Side-chain replacements in a minibinder against a DUF2442 domain-containing protein

Our target was a DUF2442 domain-containing protein from unclassified Bacteroidota.

Target sequence: MKNIKIEGFWNIIPKIKKISFHIKGKIQVDFEDGRSIIIPLLYFPSIKKLNTKERKKWYLFGNGFSFEDSNEVFHIEQILGNFQKYKHETK

Starting minibinder: PSEKEIQKKILREFLPYLEKALERAKKEGKTKLMLSDILRALLSFIRQNPQYKKQQRKMVQLIAALFPDSQKEYTFDEIREIIKKAIQ

Predicted complex (target, then binder):
Amino acid sequence: MKNIKIEGFWNIIPKIKKISFHIKGKIQVDFEDGRSIIIPLLYFPSIKKLNTKERKKWYLFGNGFSFEDSNEVFHIEQILGNFQKYKHETK
Amino acid sequence: PSEKEIQKKILREFLPYLEKALERAKKEGKTKLMLSDILRALLSFIRQNPQYKKQQRKMVQLIAALFPDSQKEYTFDEIREIIKKAIQ
Repeated sequence: MKNIKIEGFWNIIPKIKKISFHIKGKIQVDFEDGRSIIIPLLYFPSIKKLNTKERKKWYLFGNGFSFEDSNEVFHIEQILGNFQKYKHETK
Repeated sequence: PSEKEIQKKILREFLPYLEKALERAKKEGKTKLMLSDILRALLSFIRQNPQYKKQQRKMVQLIAALFPDSQKEYTFDEIREIIKKAIQ
């Protein structure tokens, strides 16, 4: 696997540790290196529409995540916002 | 049947669905797709085939393992070859 340079990760490939929804209207993505990114759900309509039970059924696949009841997949590059090939969902 | 055989069965049924998605992408002027595009096709296929819903997580993980570079754009021929090889 080629290493992806992502600003702020000191030339390491970031790994997602867990997904949580402790802050209303936002998704929190925790990384294995101890950092967290908190993002408004307005950028992810397919996640925003999930209820509390559905939001608990997240799972990881490599450097991405999804939910059992979602028709979308989300990659770390999408969360970090610097990759033109991974666009945020439209409303 | 083993988990591997179930996954191969689902891949065999997914392949013609994926071929239609590739043809649609071709008509839109695309020559390559990324892992995210392939995974969206898989999720759409499972939505239309709810008998496979319990396999969704493992099938997403299988496809992600077959196309491990999330930033790579795969040609249609590469996608076909990788899936067909996994079916064998």

Every structure and outcome you will meet here was predicted by computation, and none was measured.

The first mutant was K53N+Q56D. Lys53 and Gln56, in the binder's third helix, both hydrogen-bonded to the backbone of target Glu68. The modelled interface deteriorated sharply, and the binder could no longer be placed reliably. Perhaps the shorter side chains fell short of that backbone, or the acidic target loop repelled the aspartate.

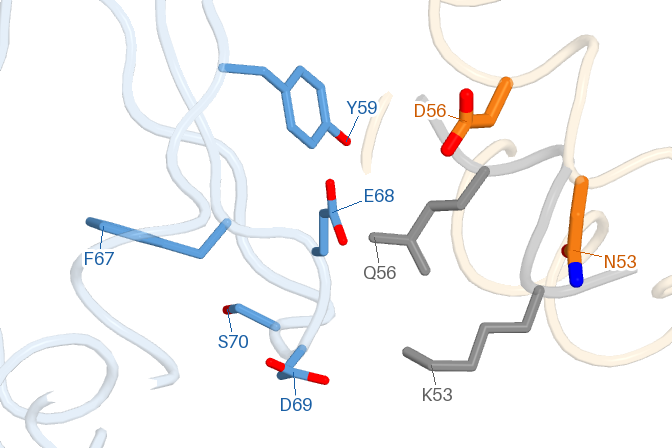
K53N+Q56D near target Glu68 and Asp69, with old side chains in gray, new ones in orange and target residues in blue. In every panel, a dashed line is a polar contact in that particular model; some don't hold up in repeat predictions, and the text doesn't count them.

Next, again from the starting design, came S36N+F67L. Ser36, in the binder's second helix, rested against target Tyr86, while binder loop residue Phe67 had no lasting target contact. The modelled interface improved, making this the best design so far. Asn36 lay against target Val73, and binder Ser70 switched its hydrogen bond from target Glu77 to His75. The larger amide may have fitted this patch better, although Leu67, still without a partner, could have helped indirectly.

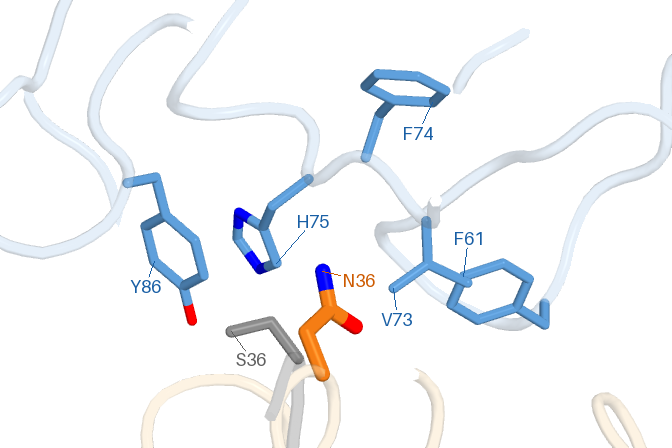
S36N with target Val73, His75 and Tyr86.

On that background, L43S+R47N altered the second helix, where Leu43 leaned on target Asn71 and Glu72, and Arg47 grazed Asn71. The result was a large deterioration of the modelled interface. Ser43 touched only Asn71, Asn47 still just brushed it, and binder Gln56 lost its bond to the target's Glu68 backbone. Giving up leucine's nonpolar bulk may have mattered, and both new residues are also poorer helix formers.

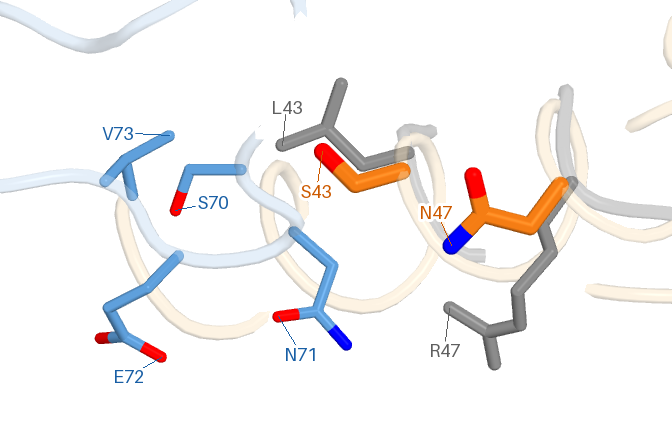
L43S+R47N beside target Asn71 and Glu72.

Now consider L43F+Q56R, which enlarged that same leucine and the glutamine bonded to target Glu68. The modelled interface deteriorated badly. Yet Phe43 added contact with target Val73, and Arg56 kept the backbone bond while gaining one to target Asn71. Elsewhere, the bonds from binder Lys53 to target Glu68 and from binder Ser70 to target His75 disappeared. The bulkier pair possibly shifted the binder, making local contacts at the expense of others.

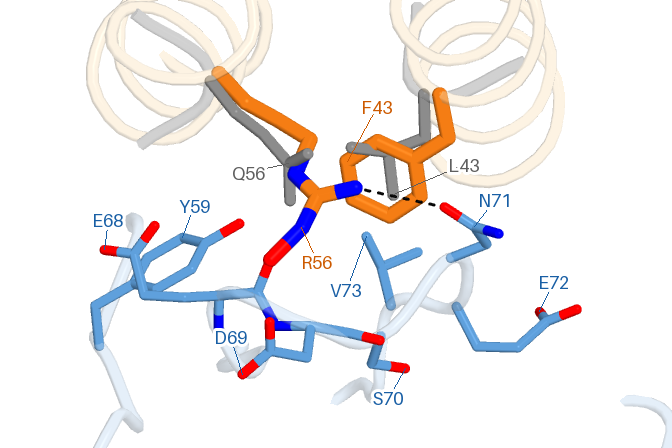
L43F+Q56R along the target loop from Glu68 to Val73.

In M34T+N36S, the binder exchanged a loop methionine lying against target Lys85 and Tyr86, along with the asparagine touching target Val73. The modelled interface fared about the same, and the mutant was not kept. Thr34 had no persistent contact, Ser36 only skimmed Val73, and binder Gln61 settled against target Phe61. Either the lost contacts were worth little, or the new one compensated.

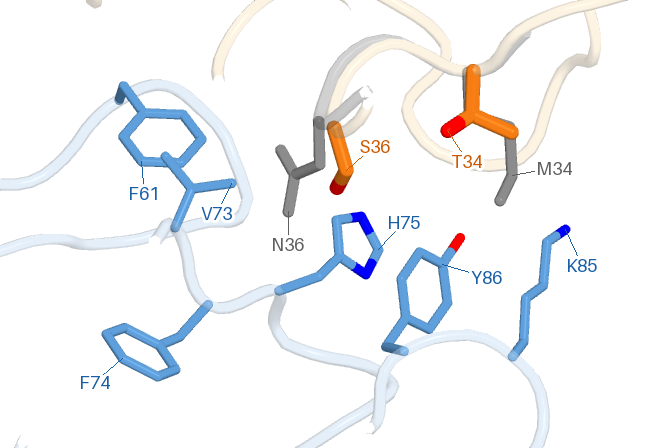
M34T+N36S with target Val73, Lys85 and Tyr86.

N36Q+L43A lengthened the binder's amide next to target Val73 and trimmed the leucine next to target Asn71 and Glu72. Here the modelled interface deteriorated. Gln36 hydrogen-bonded to the target's Val73 backbone and Gln78 and touched Tyr86, while Ala43 kept only Asn71. Binder Gln56 moved its backbone bond from target Glu68 to Ser70, and binder Arg57 gained a salt bridge with Glu68. One reading is that new polar contacts could not make up for a small side chain at position 43.

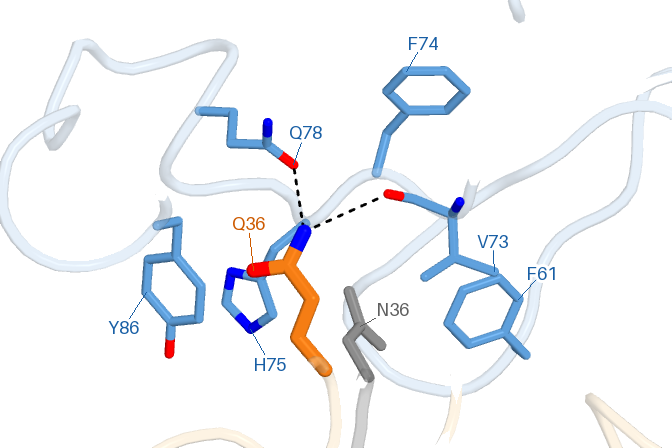
N36Q with target Val73, Gln78 and Tyr86.

R40N+R57E replaced two binder arginines. Arg40, in the second helix, lay across target Glu72 and Val73 and formed a salt bridge with the glutamate; Arg57, in the third, rested on target Tyr59. A steep deterioration of the modelled interface followed. Asn40 scarcely reached the target, Glu57 stayed on Tyr59, and binder Ser70 lost its bond to target His75. Removing a salt bridge and adding negative charge probably suited this acidic surface poorly.

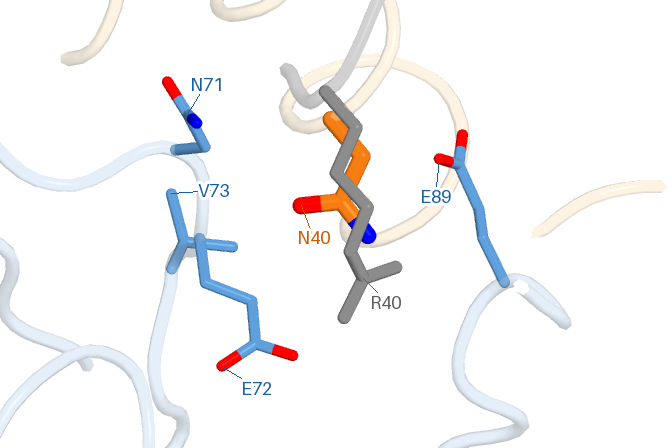
R40N near target Asn71, Glu72 and Val73.

What about N36S+S70L? Binder Asn36 touched target Val73, and the binder's loop residue Ser70 hydrogen-bonded to target His75 and, through its own backbone, to Tyr86. This pair made the modelled interface deteriorate. Leu70 sat against target Asn63 and His75 with neither bond, and Ser36 made only glancing contacts. Leucine has no hydroxyl to offer these polar neighbours, which may explain the loss, though that replacement was not tested alone.

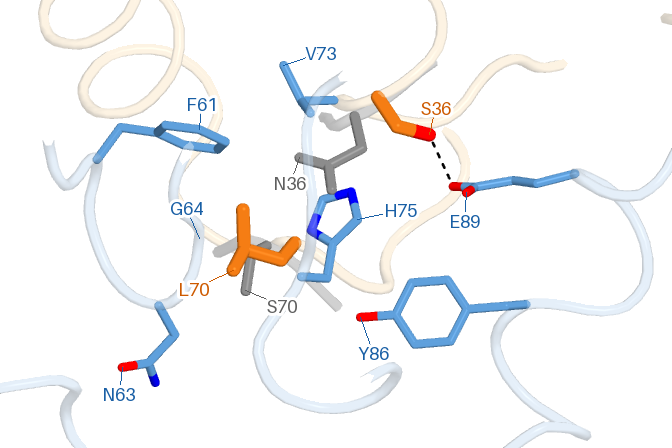
N36S+S70L with target Asn63, Val73 and His75.

Back in the third helix, Q56N+V60L shortened the glutamine bonded to target Glu68 and enlarged the valine seated on target Tyr59 and Phe61. The modelled interface deteriorated greatly, leaving no trustworthy arrangement to inspect. Both replacements preserved chemical character, so the likely trouble was geometric: too little reach at 56, too much bulk at 60, or both.

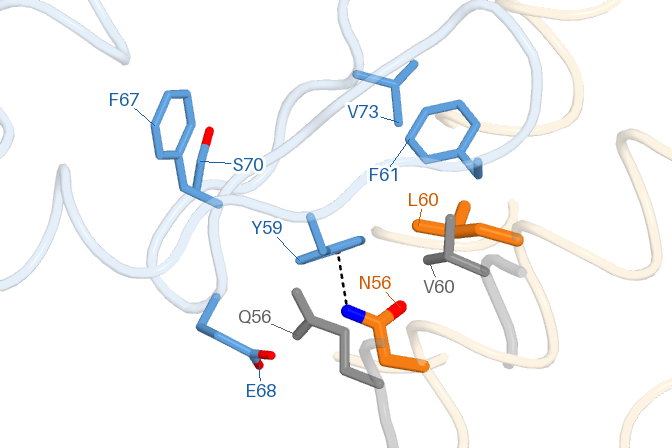
Q56N+V60L near target Tyr59, Phe61 and Glu68.

Q7N+A41R involved Gln7 in the binder's first helix and Ala41 in its second, neither in regular contact with the target. The modelled interface improved, and both replacements joined the best design so far. Neither new residue made a steady contact, so contacts did not explain the gain. Extra positive charge facing acidic target loops is one possibility.

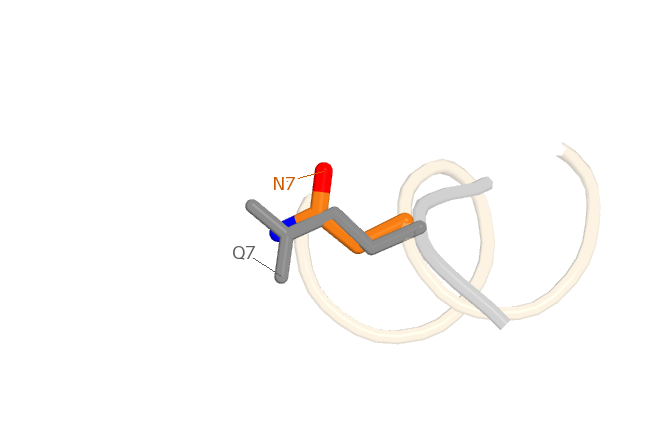
Q7N, with no target residue close enough to be drawn.

Then L43Y+V60W put aromatic rings in place of the binder's leucine on target Asn71 and Glu72 and its valine on target Tyr59 and Phe61. The deterioration of the modelled interface was severe, and no dependable complex emerged. Rings this large may have kept the two helices from settling against the target.

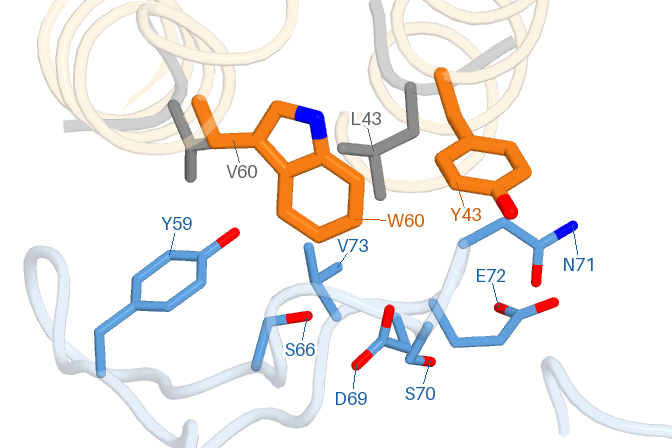
L43Y+V60W with target Tyr59, Asn71 and Glu72.

V60K+Q61V changed that same valine and its neighbour Gln61, which hydrogen-bonded to the backbone of target Leu60. The modelled interface deteriorated drastically, with the binder's position left uncertain. Lysine would have brought a charge onto an aromatic patch, and a valine side chain cannot hydrogen-bond to a strand. Either could have been responsible.

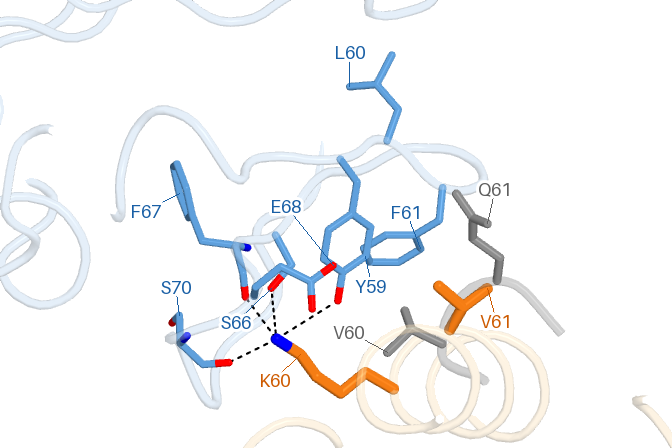
V60K+Q61V beside target Tyr59, Leu60 and Phe61.

With Q56E+Q61A, we come to both third-helix glutamines, bonded respectively to the backbones of target Glu68 and Leu60. The modelled interface deteriorated by a wide margin. Glu56 bonded to target Tyr59 and lay against Glu68, Ala61 had no stable partner, and binder Met34 and Gln71 lost contacts with target Lys85. Losing both backbone bonds, while setting one acid beside another, plausibly loosened the whole arrangement.

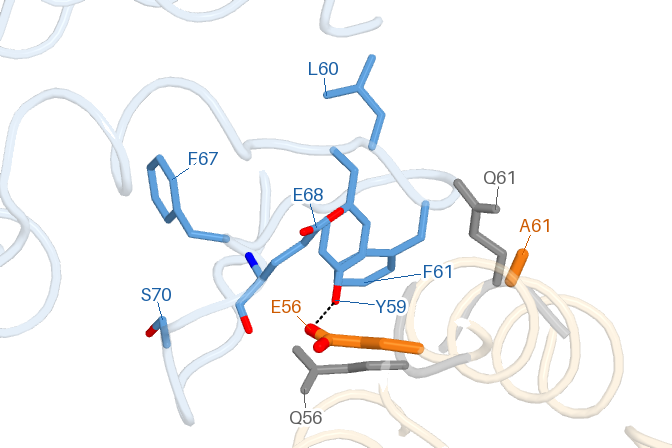
Q56E+Q61A with target Tyr59, Leu60 and Glu68.

N36S+Q71E replaced the asparagine on target Val73 and the binder's loop residue Gln71, which hydrogen-bonded to target Glu77 and, by its backbone, to Lys85. The modelled interface deteriorated. Ser36 met target His75 and bonded to His88, while Glu71 formed a salt bridge with Lys85 but sat close to Glu77. Repulsion between the two acids may have outweighed those gains.

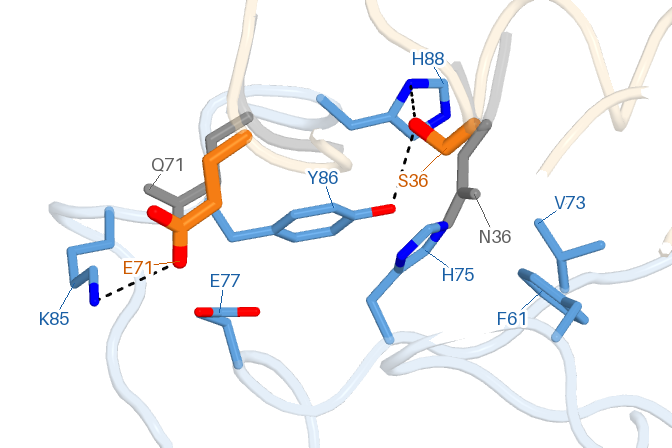
N36S+Q71E with target Glu77, Lys85 and His88.

In L43I+M59I, isoleucine replaced both the leucine against target Asn71 and Glu72 and a third-helix methionine with no sustained target contact. The modelled interface improved, and this became the best design so far. Ile43 touched only Asn71, and Ile59 found no partner. Binder Lys30 gained a salt bridge with target Glu89, binder Asn36 reached target Phe61, and a few contacts lapsed, including the bond from binder Gln56 to target Glu68. Notice that serine and alanine at 43 had also touched only Asn71. Medium nonpolar bulk may therefore have mattered more than reaching Glu72, though Ile59 could have contributed by adjusting helix packing.

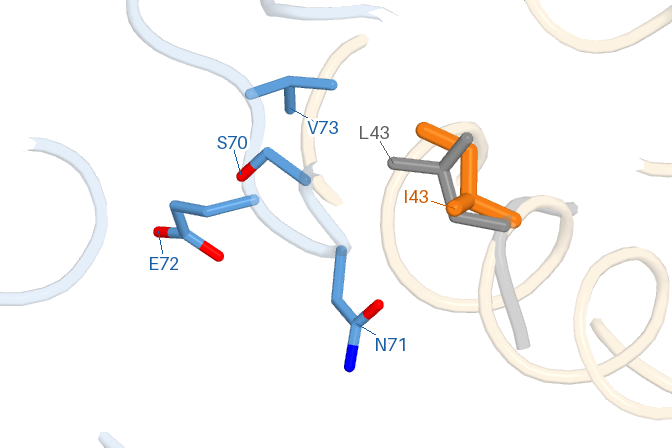
L43I beside target Asn71 and Glu72.

Q56W+R57M was built on that design, where binder Gln56 now hydrogen-bonded to target Tyr59 and the backbones of target Phe67 and Ser70. Binder Arg57 lay on Tyr59 and formed a salt bridge with target Glu68. The modelled interface deteriorated heavily. Both new side chains rested against Tyr59 and Glu68, but those polar bonds were gone, suggesting that nonpolar contact was a poor substitute here.

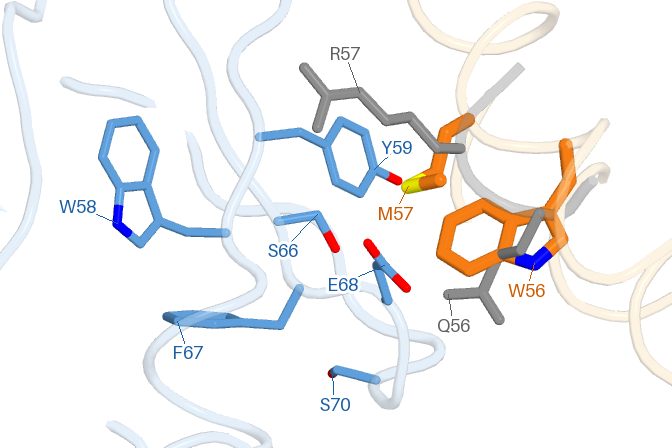
Q56W+R57M with target Tyr59, Phe67, Glu68 and Ser70.

The best design overall thus carried Q7N+S36N+A41R+L43I+M59I+F67L. Its modelled interface was greatly improved over the start and was predicted with confidence.

Final sequence: PSEKEINKKILREFLPYLEKALERAKKEGKTKLMLNDILRRLISFIRQNPQYKKQQRKIVQLIAALLPDSQKEYTFDEIREIIKKAIQ

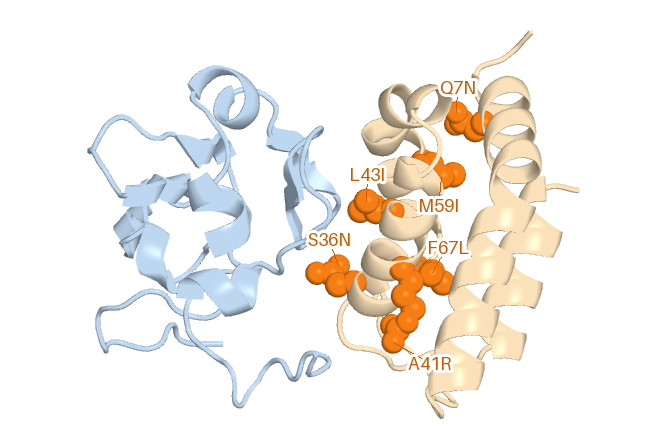
The whole final complex, with the target in pale blue, the binder in pale orange and side chains that differ from the start as orange spheres.

So what did this target want? Replacements came in pairs, so preferences at single positions remain inferences. In the binder's third helix, the predictions favored a compact, nonpolar Val60 on target Tyr59 and Phe61, with Ala64 alongside. They favored Gln56 and Gln61 as amides able to reach the target's backbone, and positive Lys53 and Arg57 opposite target Asp69 and Glu68.

In the second helix, they favored Asn36 beside Leu39 on target Phe61 and Val73, a medium aliphatic residue at 43, and arginines at 40, 41 and 47. In the final model, the first two made salt bridges with target Glu89, Arg40 also paired with target Glu72, and Arg47 bonded to the target loop around Asn71. At binder loop positions 70 and 71, neutral polar side chains fared best. The predictions argued against acids at binder positions 56, 57 and 71, tiny or aromatic residues at 43, and added bulk or charge at 60.